# Design review: a nanobody against a SocA-like Panacea domain protein

A helix-borne tryptophan stood at the heart of this site, with hydrophobic side chains around it and glutamates along the rim. It belonged to the target, a bacterial antitoxin SocA-like Panacea domain-containing protein. All structures and effects on binding described here came from computational prediction, and none from an experiment.

Target sequence: MEKINSYDYKATDIANWFLCHIDRDAGDSITHLKLQKLLYYAQAWCIVLSGKSLFEDDFEAWSHGPVLPGIYHDYKHFGFEALPSCDCINNIEEEVENILDEVRRVYGEKSAKYLEELTHHEAPWIEARNGLPLEVRCSNIISKENMLRFYSEMLQENEG

Starting nanobody sequence: QLQLVESGGGLVQPGGSLRLSCAASGFTFSIAFMAWVRQPHGKGLEYIATIGYSGGDELYSDSVKGRFTISRDNAKNTLYLQMNSLKPEDTAMYYCARLTLSSSHRMGAYKGQGTQVTVSS

Residues are numbered sequentially along each chain, without an antibody numbering scheme. Each mutant was built on and compared with the template, meaning the best design up to that point.

## CDR3 and the target's helical face

With M to L at position 107 of the binder, in CDR3, the modelled interaction got much stronger, and this mutant became the template. Like the methionine, the leucine lay against target W45, V48, S152 and L155, while its main chain hydrogen-bonded to that of target M154 and Q156. Since the partners were unchanged, the gain may have come from a less flexible, branched side chain fitting the same hydrophobic pocket better.

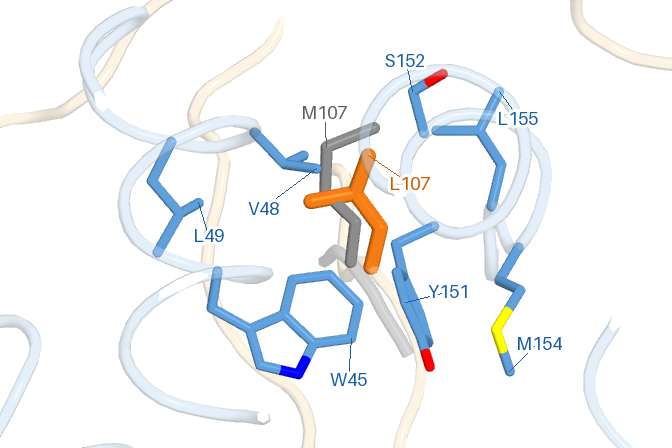
M to L at position 107, with the old side chain gray, the new one orange, and target residues including W45, V48, S152 and L155 blue. Throughout, dashed lines are the polar contacts of just the one model drawn; a bond that most other predictions lack is treated as absent in the text.

Combining L to W at position 59 with H to G at position 105 lowered predicted affinity, and neither was kept. Binder L59 had rested on target G51 and L148, whereas the tryptophan contacted target E2. Binder H105 had nestled among target Y41, Y107, L118 and M154, hydrogen-bonding to Y107 and E122, and glycine only grazed that region. Either vacated site could have caused the decline.

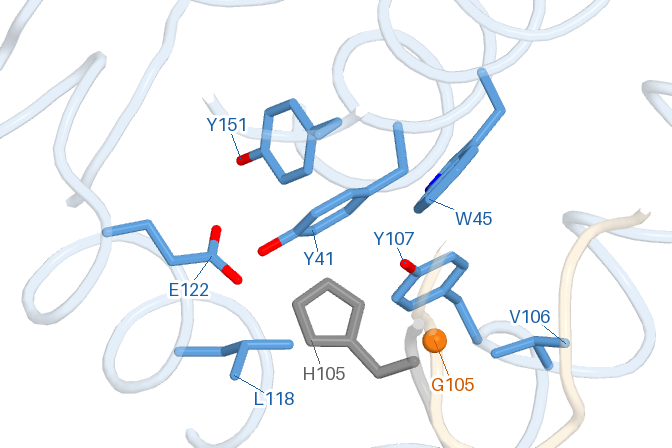
H to G at position 105, with target Y41, Y107, L118 and E122.

F to Y at position 33 was predicted to be harmful, so the template stood. Both rings in this CDR1 position covered target L49, S50, E95 and I99, and the tyrosine added a hydrogen bond to the E95 backbone. That bond may not have repaid the cost of stripping water from a hydroxyl on a partly hydrophobic patch.

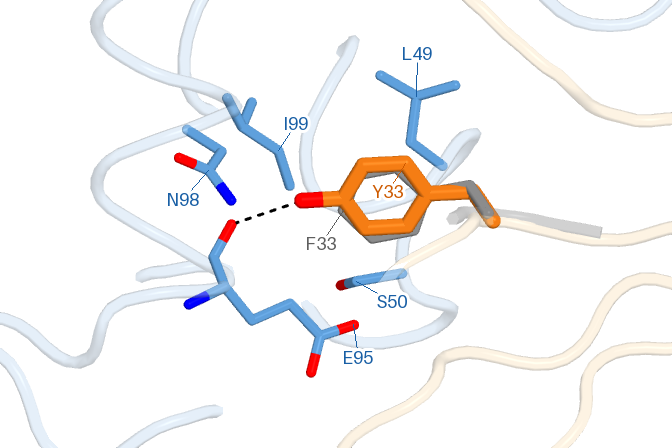
F to Y at position 33, beside target L49, S50, E95 and I99.

After R to I at position 106, the modelled interface deteriorated sharply, and the arginine stayed. In this template it lay along target M154 and Q156 and hydrogen-bonded to the backbone of target L155. Isoleucine kept only the Q156 contact, and binder S104 lost its hydrogen bond to that glutamine. The shorter side chain probably loosened the hold of CDR3 on the target's C-terminal segment.

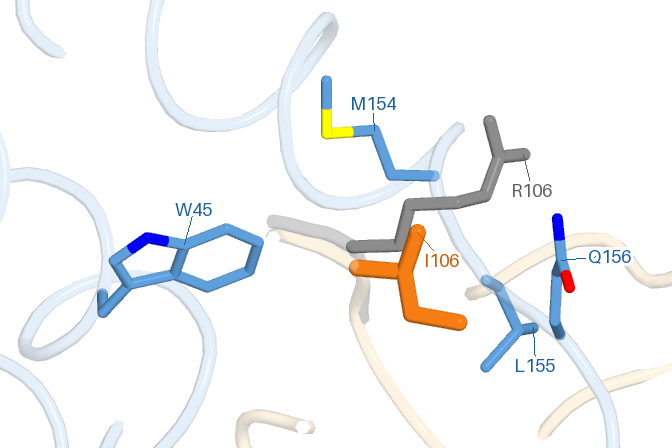
R to I at position 106, with target M154, L155 and Q156.

A mutant carrying L to F at position 101, S to T at position 102 and L to V at position 107 was expected to reduce affinity greatly and was dropped. It could not be placed reliably on the target, so its contacts were unknown. In the template, binder L101 sat against target W45, E102, V103 and V106, binder S102 hydrogen-bonded to target Q156, and binder L107 also met W45. Enlarging one leucine while shrinking the other may have spoiled the fit around the tryptophan, although no mutation was isolated.

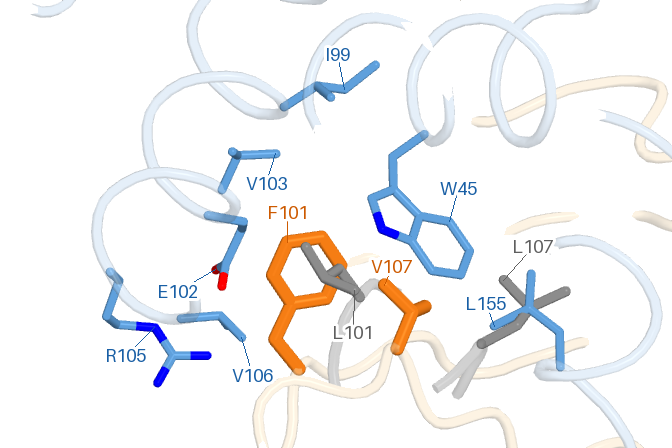
L to V at position 107 and L to F at position 101, with target W45, V103, V106 and L155.

## The acidic rim and the C-terminal segment

Predicted affinity rose with I to K at position 31 and G to R at position 55, and both entered the template. Binder I31 had only brushed target E94, whereas the lysine lay against it and formed a salt bridge. Binder G55 had lacked a stable partner, and the arginine paired with target E93, though it also approached the like-charged target K52. Together the new positive charges plausibly complemented this run of glutamates.

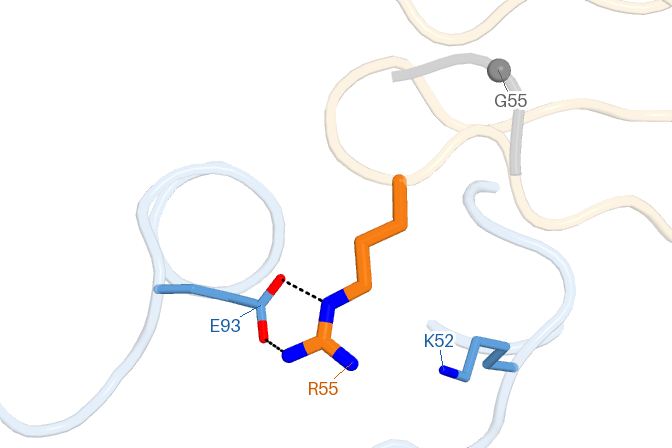
G to R at position 55 near target K52 and E93, with the old binder superimposed on the new pose.

L to Q at position 107 was predicted to be very harmful, and leucine was retained. No dependable binding geometry emerged for the mutant. Glutamine is not far from leucine or methionine in size, so the likely problem was its polar amide in a pocket lined by target W45, V48 and L155.

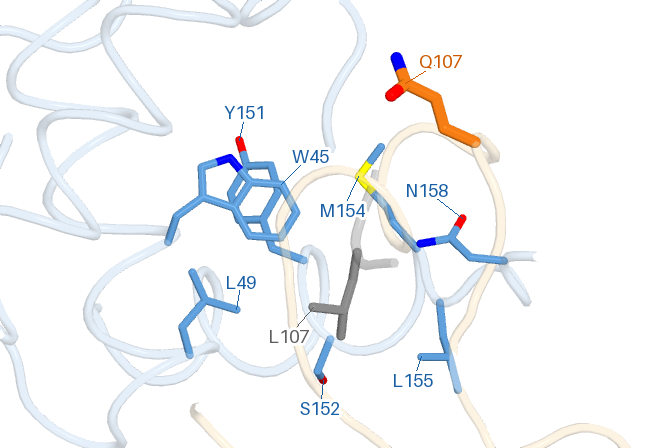
L to Q at position 107, overlaid on the earlier design's pose, with target W45, S152, M154 and L155.

E to S at position 58 improved the modelled interface and was carried forward. The glutamate had made only glancing contact with target E2, and the serine had no consistent partner. Elsewhere, binder R55 gained contact with target Y7 and main-chain hydrogen bonds to target K52 and E95, while binder D57 lost its salt bridge to K52. Direct contacts did not explain the result, but removing a negative charge near an acidic target may have helped.

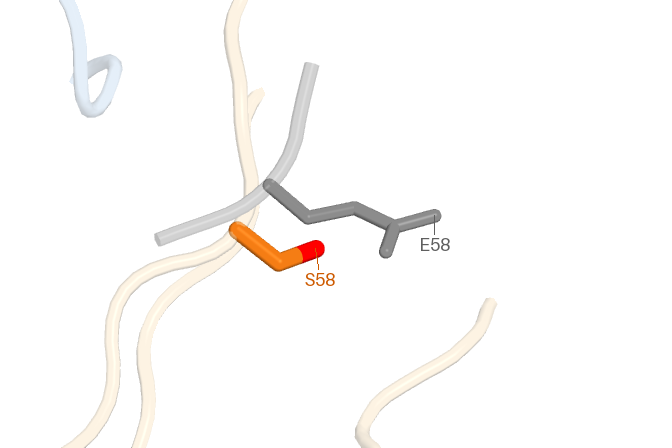
E to S at position 58, with no target residue near enough to draw.

R to Y at position 106 left predicted affinity about level, and the template did not change. The tyrosine lay on target M154 and Q156 as the arginine had, suggesting that a ring could supply similar packing. Binder S102 and S104 lost their hydrogen bonds to target Q156, perhaps offset by gains such as a salt bridge between binder D62 and target R149.

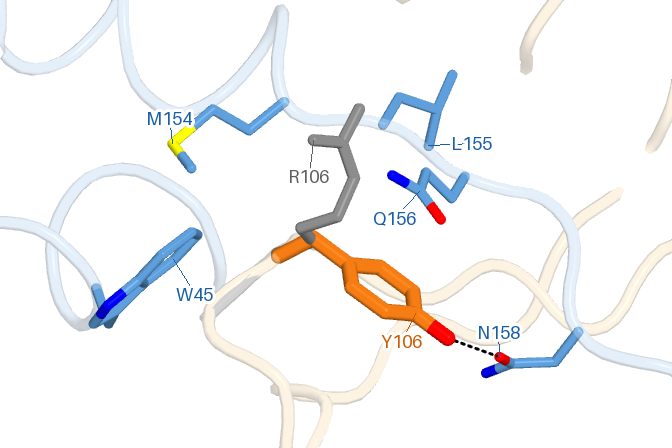
R to Y at position 106, alongside target M154, L155 and Q156.

## CDR2 and the other binding loops

The modelled interaction got stronger with Y to N at position 53, R to I at position 55 and L to I at position 59, and this mutant became the template. Binder N53 largely gave up the tyrosine's contacts with target E95 and N98. Binder I55 lost the salt bridge to target E93, but kept a main-chain hydrogen bond to target K52 without placing a positive charge beside it. Binder I59 added target I47 to the existing G51 and L148 contacts, while binder Y47 reached target L148 and binder T50 bonded to the backbone of target V48. Closer packing here may have outweighed the lost polar contacts, but the credit could not be divided among the mutations.

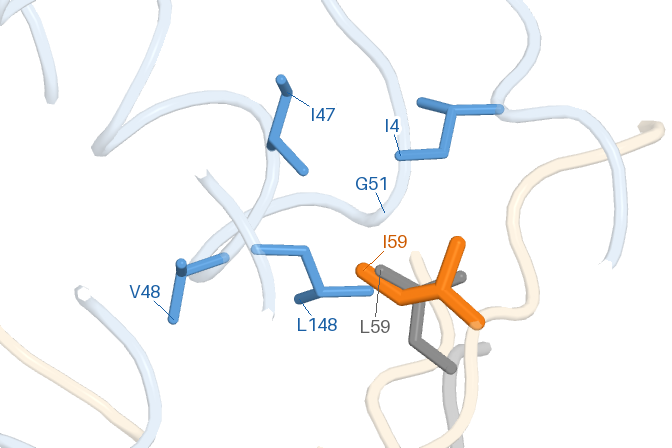
L to I at position 59, with target I47, V48, G51 and L148.

S to T at position 54 together with G to Y at position 56 was expected to reduce affinity, and the pair was set aside. Binder S54 had hydrogen-bonded to target K52, and the main chain of binder G56 to target N5. Both bonds disappeared, with the threonine finding no lasting partner and the tyrosine merely skimming N5. This CDR2 turn may have needed small residues to hold its shape.

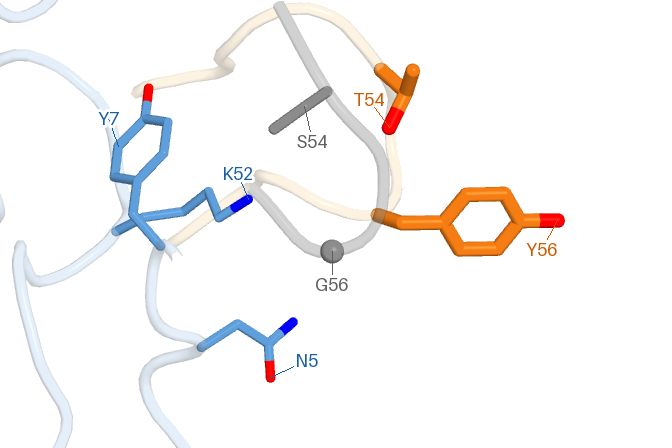
G to Y at position 56 and S to T at position 54, near target N5, Y7 and K52.

On the newer template, F to Y at position 33 again weakened the modelled interaction and was not adopted. The ring still covered target L49, S50, E95 and I99, but the tyrosine now hydrogen-bonded to target Y7, and binder S54 lost its bond to target K52. The hydroxyl had thus found a different partner in each setting without benefit, which suggested a preference for a nonpolar ring.

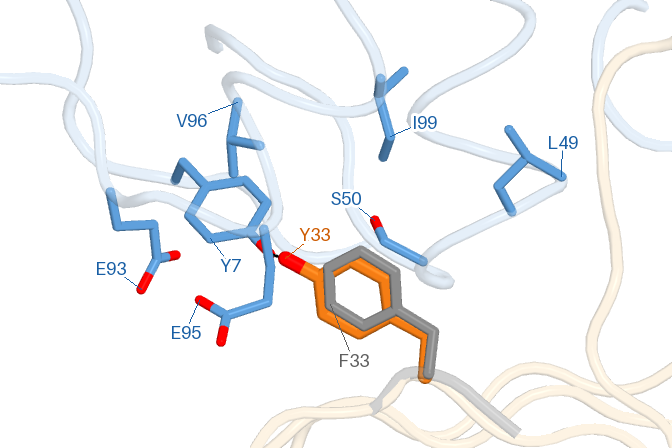
F to Y at position 33, with target Y7, L49, S50, E95 and I99.

R to I at position 106, also repeated, was this time predicted to be harmless, though it brought no gain and arginine remained. Both side chains touched only target Q156. The arginine in this template no longer engaged target M154 or the L155 backbone, so there was probably less to lose than before.

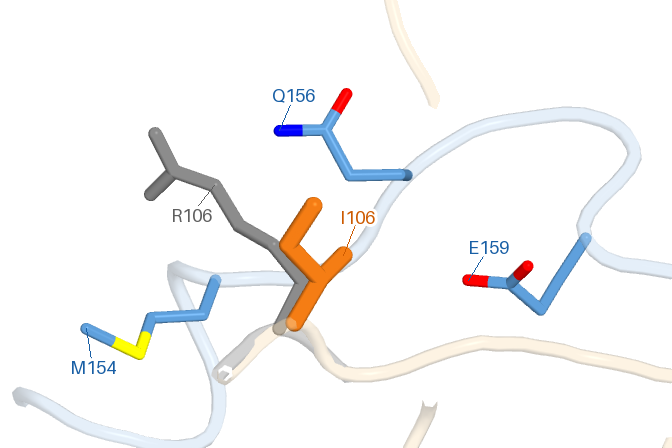
R to I at position 106, with target M154, Q156 and E159.

## The strand after CDR2 and the histidine pocket

Predicted affinity fell steeply with D to N at position 57, I to W at position 59 and H to F at position 105, and none was kept. The mutant's placement was too uncertain for contacts to be read. Phenylalanine could not have reproduced the hydrogen bonds from binder H105 to target Y107 and E122. However, the other mutations changed residues that had rested on target K52 and L148, so the histidine could not be singled out.

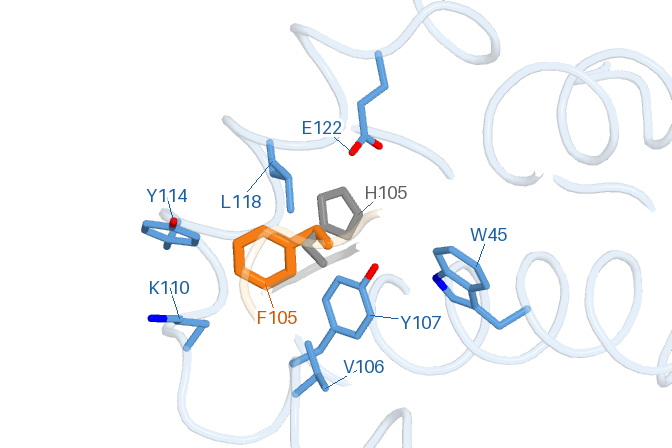
H to F at position 105, among target W45, Y107, L118 and E122.

I to W at position 59 alone made the modelled interaction much weaker, leaving the template in place. The tryptophan retained target L148 but lost I47 and G51, and binder Y47 and T50 lost their respective links to target L148 and V48. The indole was probably too bulky for a spot that accommodated leucine or isoleucine. It may also have contributed to the declines of the earlier mutants that contained it.

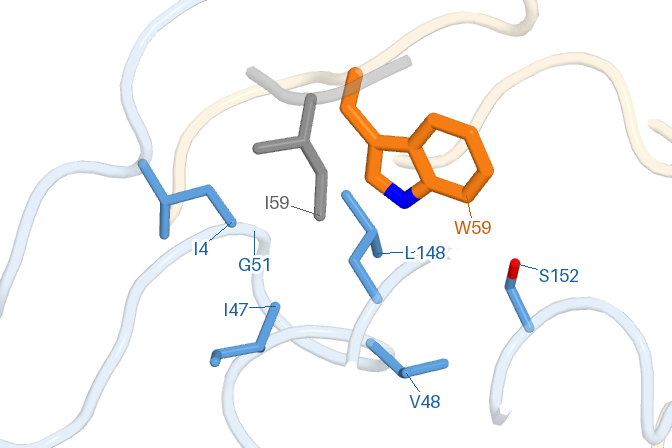
I to W at position 59, with target I47, V48, G51 and L148.

The modelled interface deteriorated severely with G to L at position 56, S to I at position 103 and H to V at position 105, and the mutant was discarded. The prediction gave no trustworthy arrangement of the complex. In the template, binder G56 bonded to target N5, binder S103 scarcely reached target V106, and binder H105 occupied its pocket beside target Y107. Losing the glycine's flexibility or the histidine's polar ring was a plausible cause, but neither was tested alone.

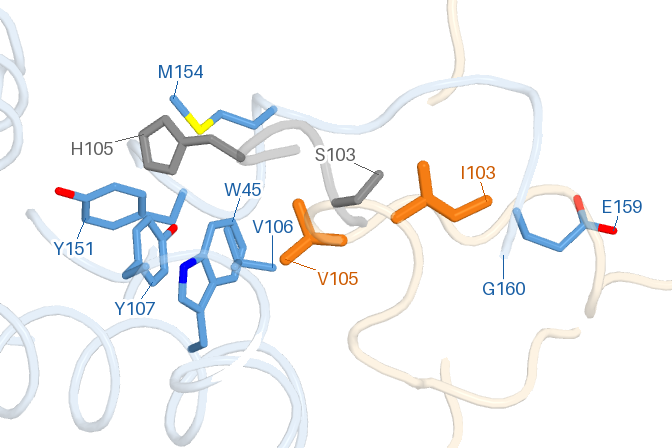
H to V at position 105 and S to I at position 103, overlaid on the earlier design's pose, with target W45, V106, Y107 and M154.

D to N at position 57 by itself was expected to reduce affinity substantially, so aspartate was kept. The aspartate had lain against target K52, whereas the asparagine moved onto target S50 and hydrogen-bonded to target Y7 and E95. Meanwhile binder T50 lost target V48 and S50, and binder Y47 lost target L148. The negative charge may have held CDR2 in register near the lysine, and the new hydrogen bonds apparently did not compensate for the rearrangement.

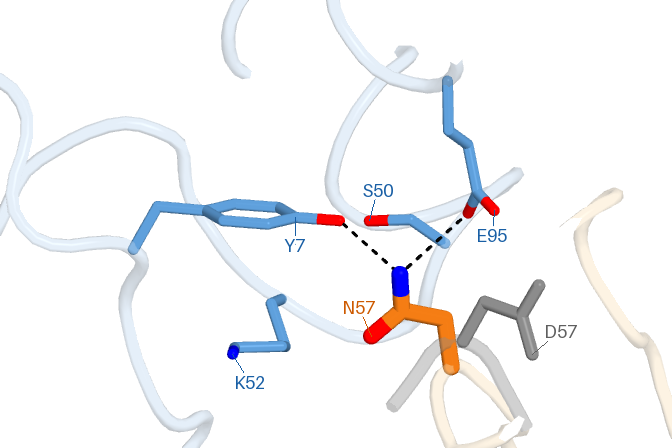
D to N at position 57, with the old binder superimposed on the new pose, beside target Y7, S50, K52 and E95.

## The whole interface

The best design overall differed from the start by binder K31, N53, I55, S58, I59 and L107. Its interface was modelled with confidence, and its predicted affinity was far higher than that of the starting nanobody.

Best design: QLQLVESGGGLVQPGGSLRLSCAASGFTFSKAFMAWVRQPHGKGLEYIATIGNSIGDSIYSDSVKGRFTISRDNAKNTLYLQMNSLKPEDTAMYYCARLTLSSSHRLGAYKGQGTQVTVSS

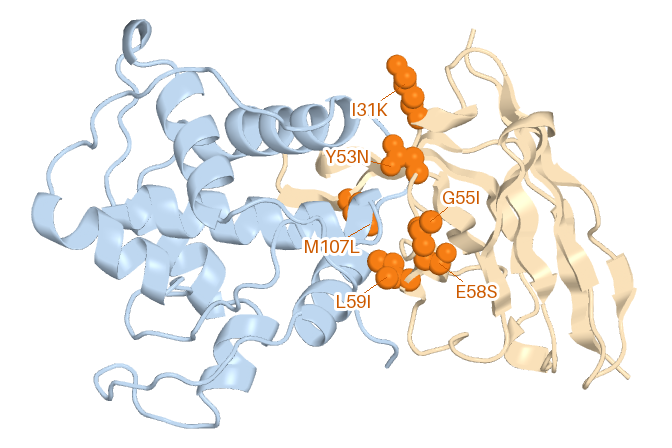
The whole final complex, with the target pale blue, the binder pale orange and side chains that differ from the start as orange spheres.

The predictions favored a binder that enclosed target W45 with aliphatic side chains and paired its CDR3 main chain with target M154 and Q156. At binder position 107, leucine was much preferred to methionine or glutamine. Binder L101 and H105 also appeared central, the histidine supplying both packing and hydrogen bonds, although each was only replaced alongside other mutations. Binder position 106 accepted arginine or tyrosine, while the effect of isoleucine depended on the template.

Around that core, the predictions favored binder F33 as a nonpolar ring, D57 as an acid beside target K52, and a medium-sized aliphatic residue at position 59. Serine was preferred to glutamate at binder position 58. Support for binder K31 facing target E94, and for small residues at binder positions 54 and 56, came only from combined mutations. The clearest things to avoid in the binder were a polar side chain at 107, tryptophan at 59, asparagine at 57 and tyrosine at 33, even where the model showed the new residue gaining a hydrogen bond.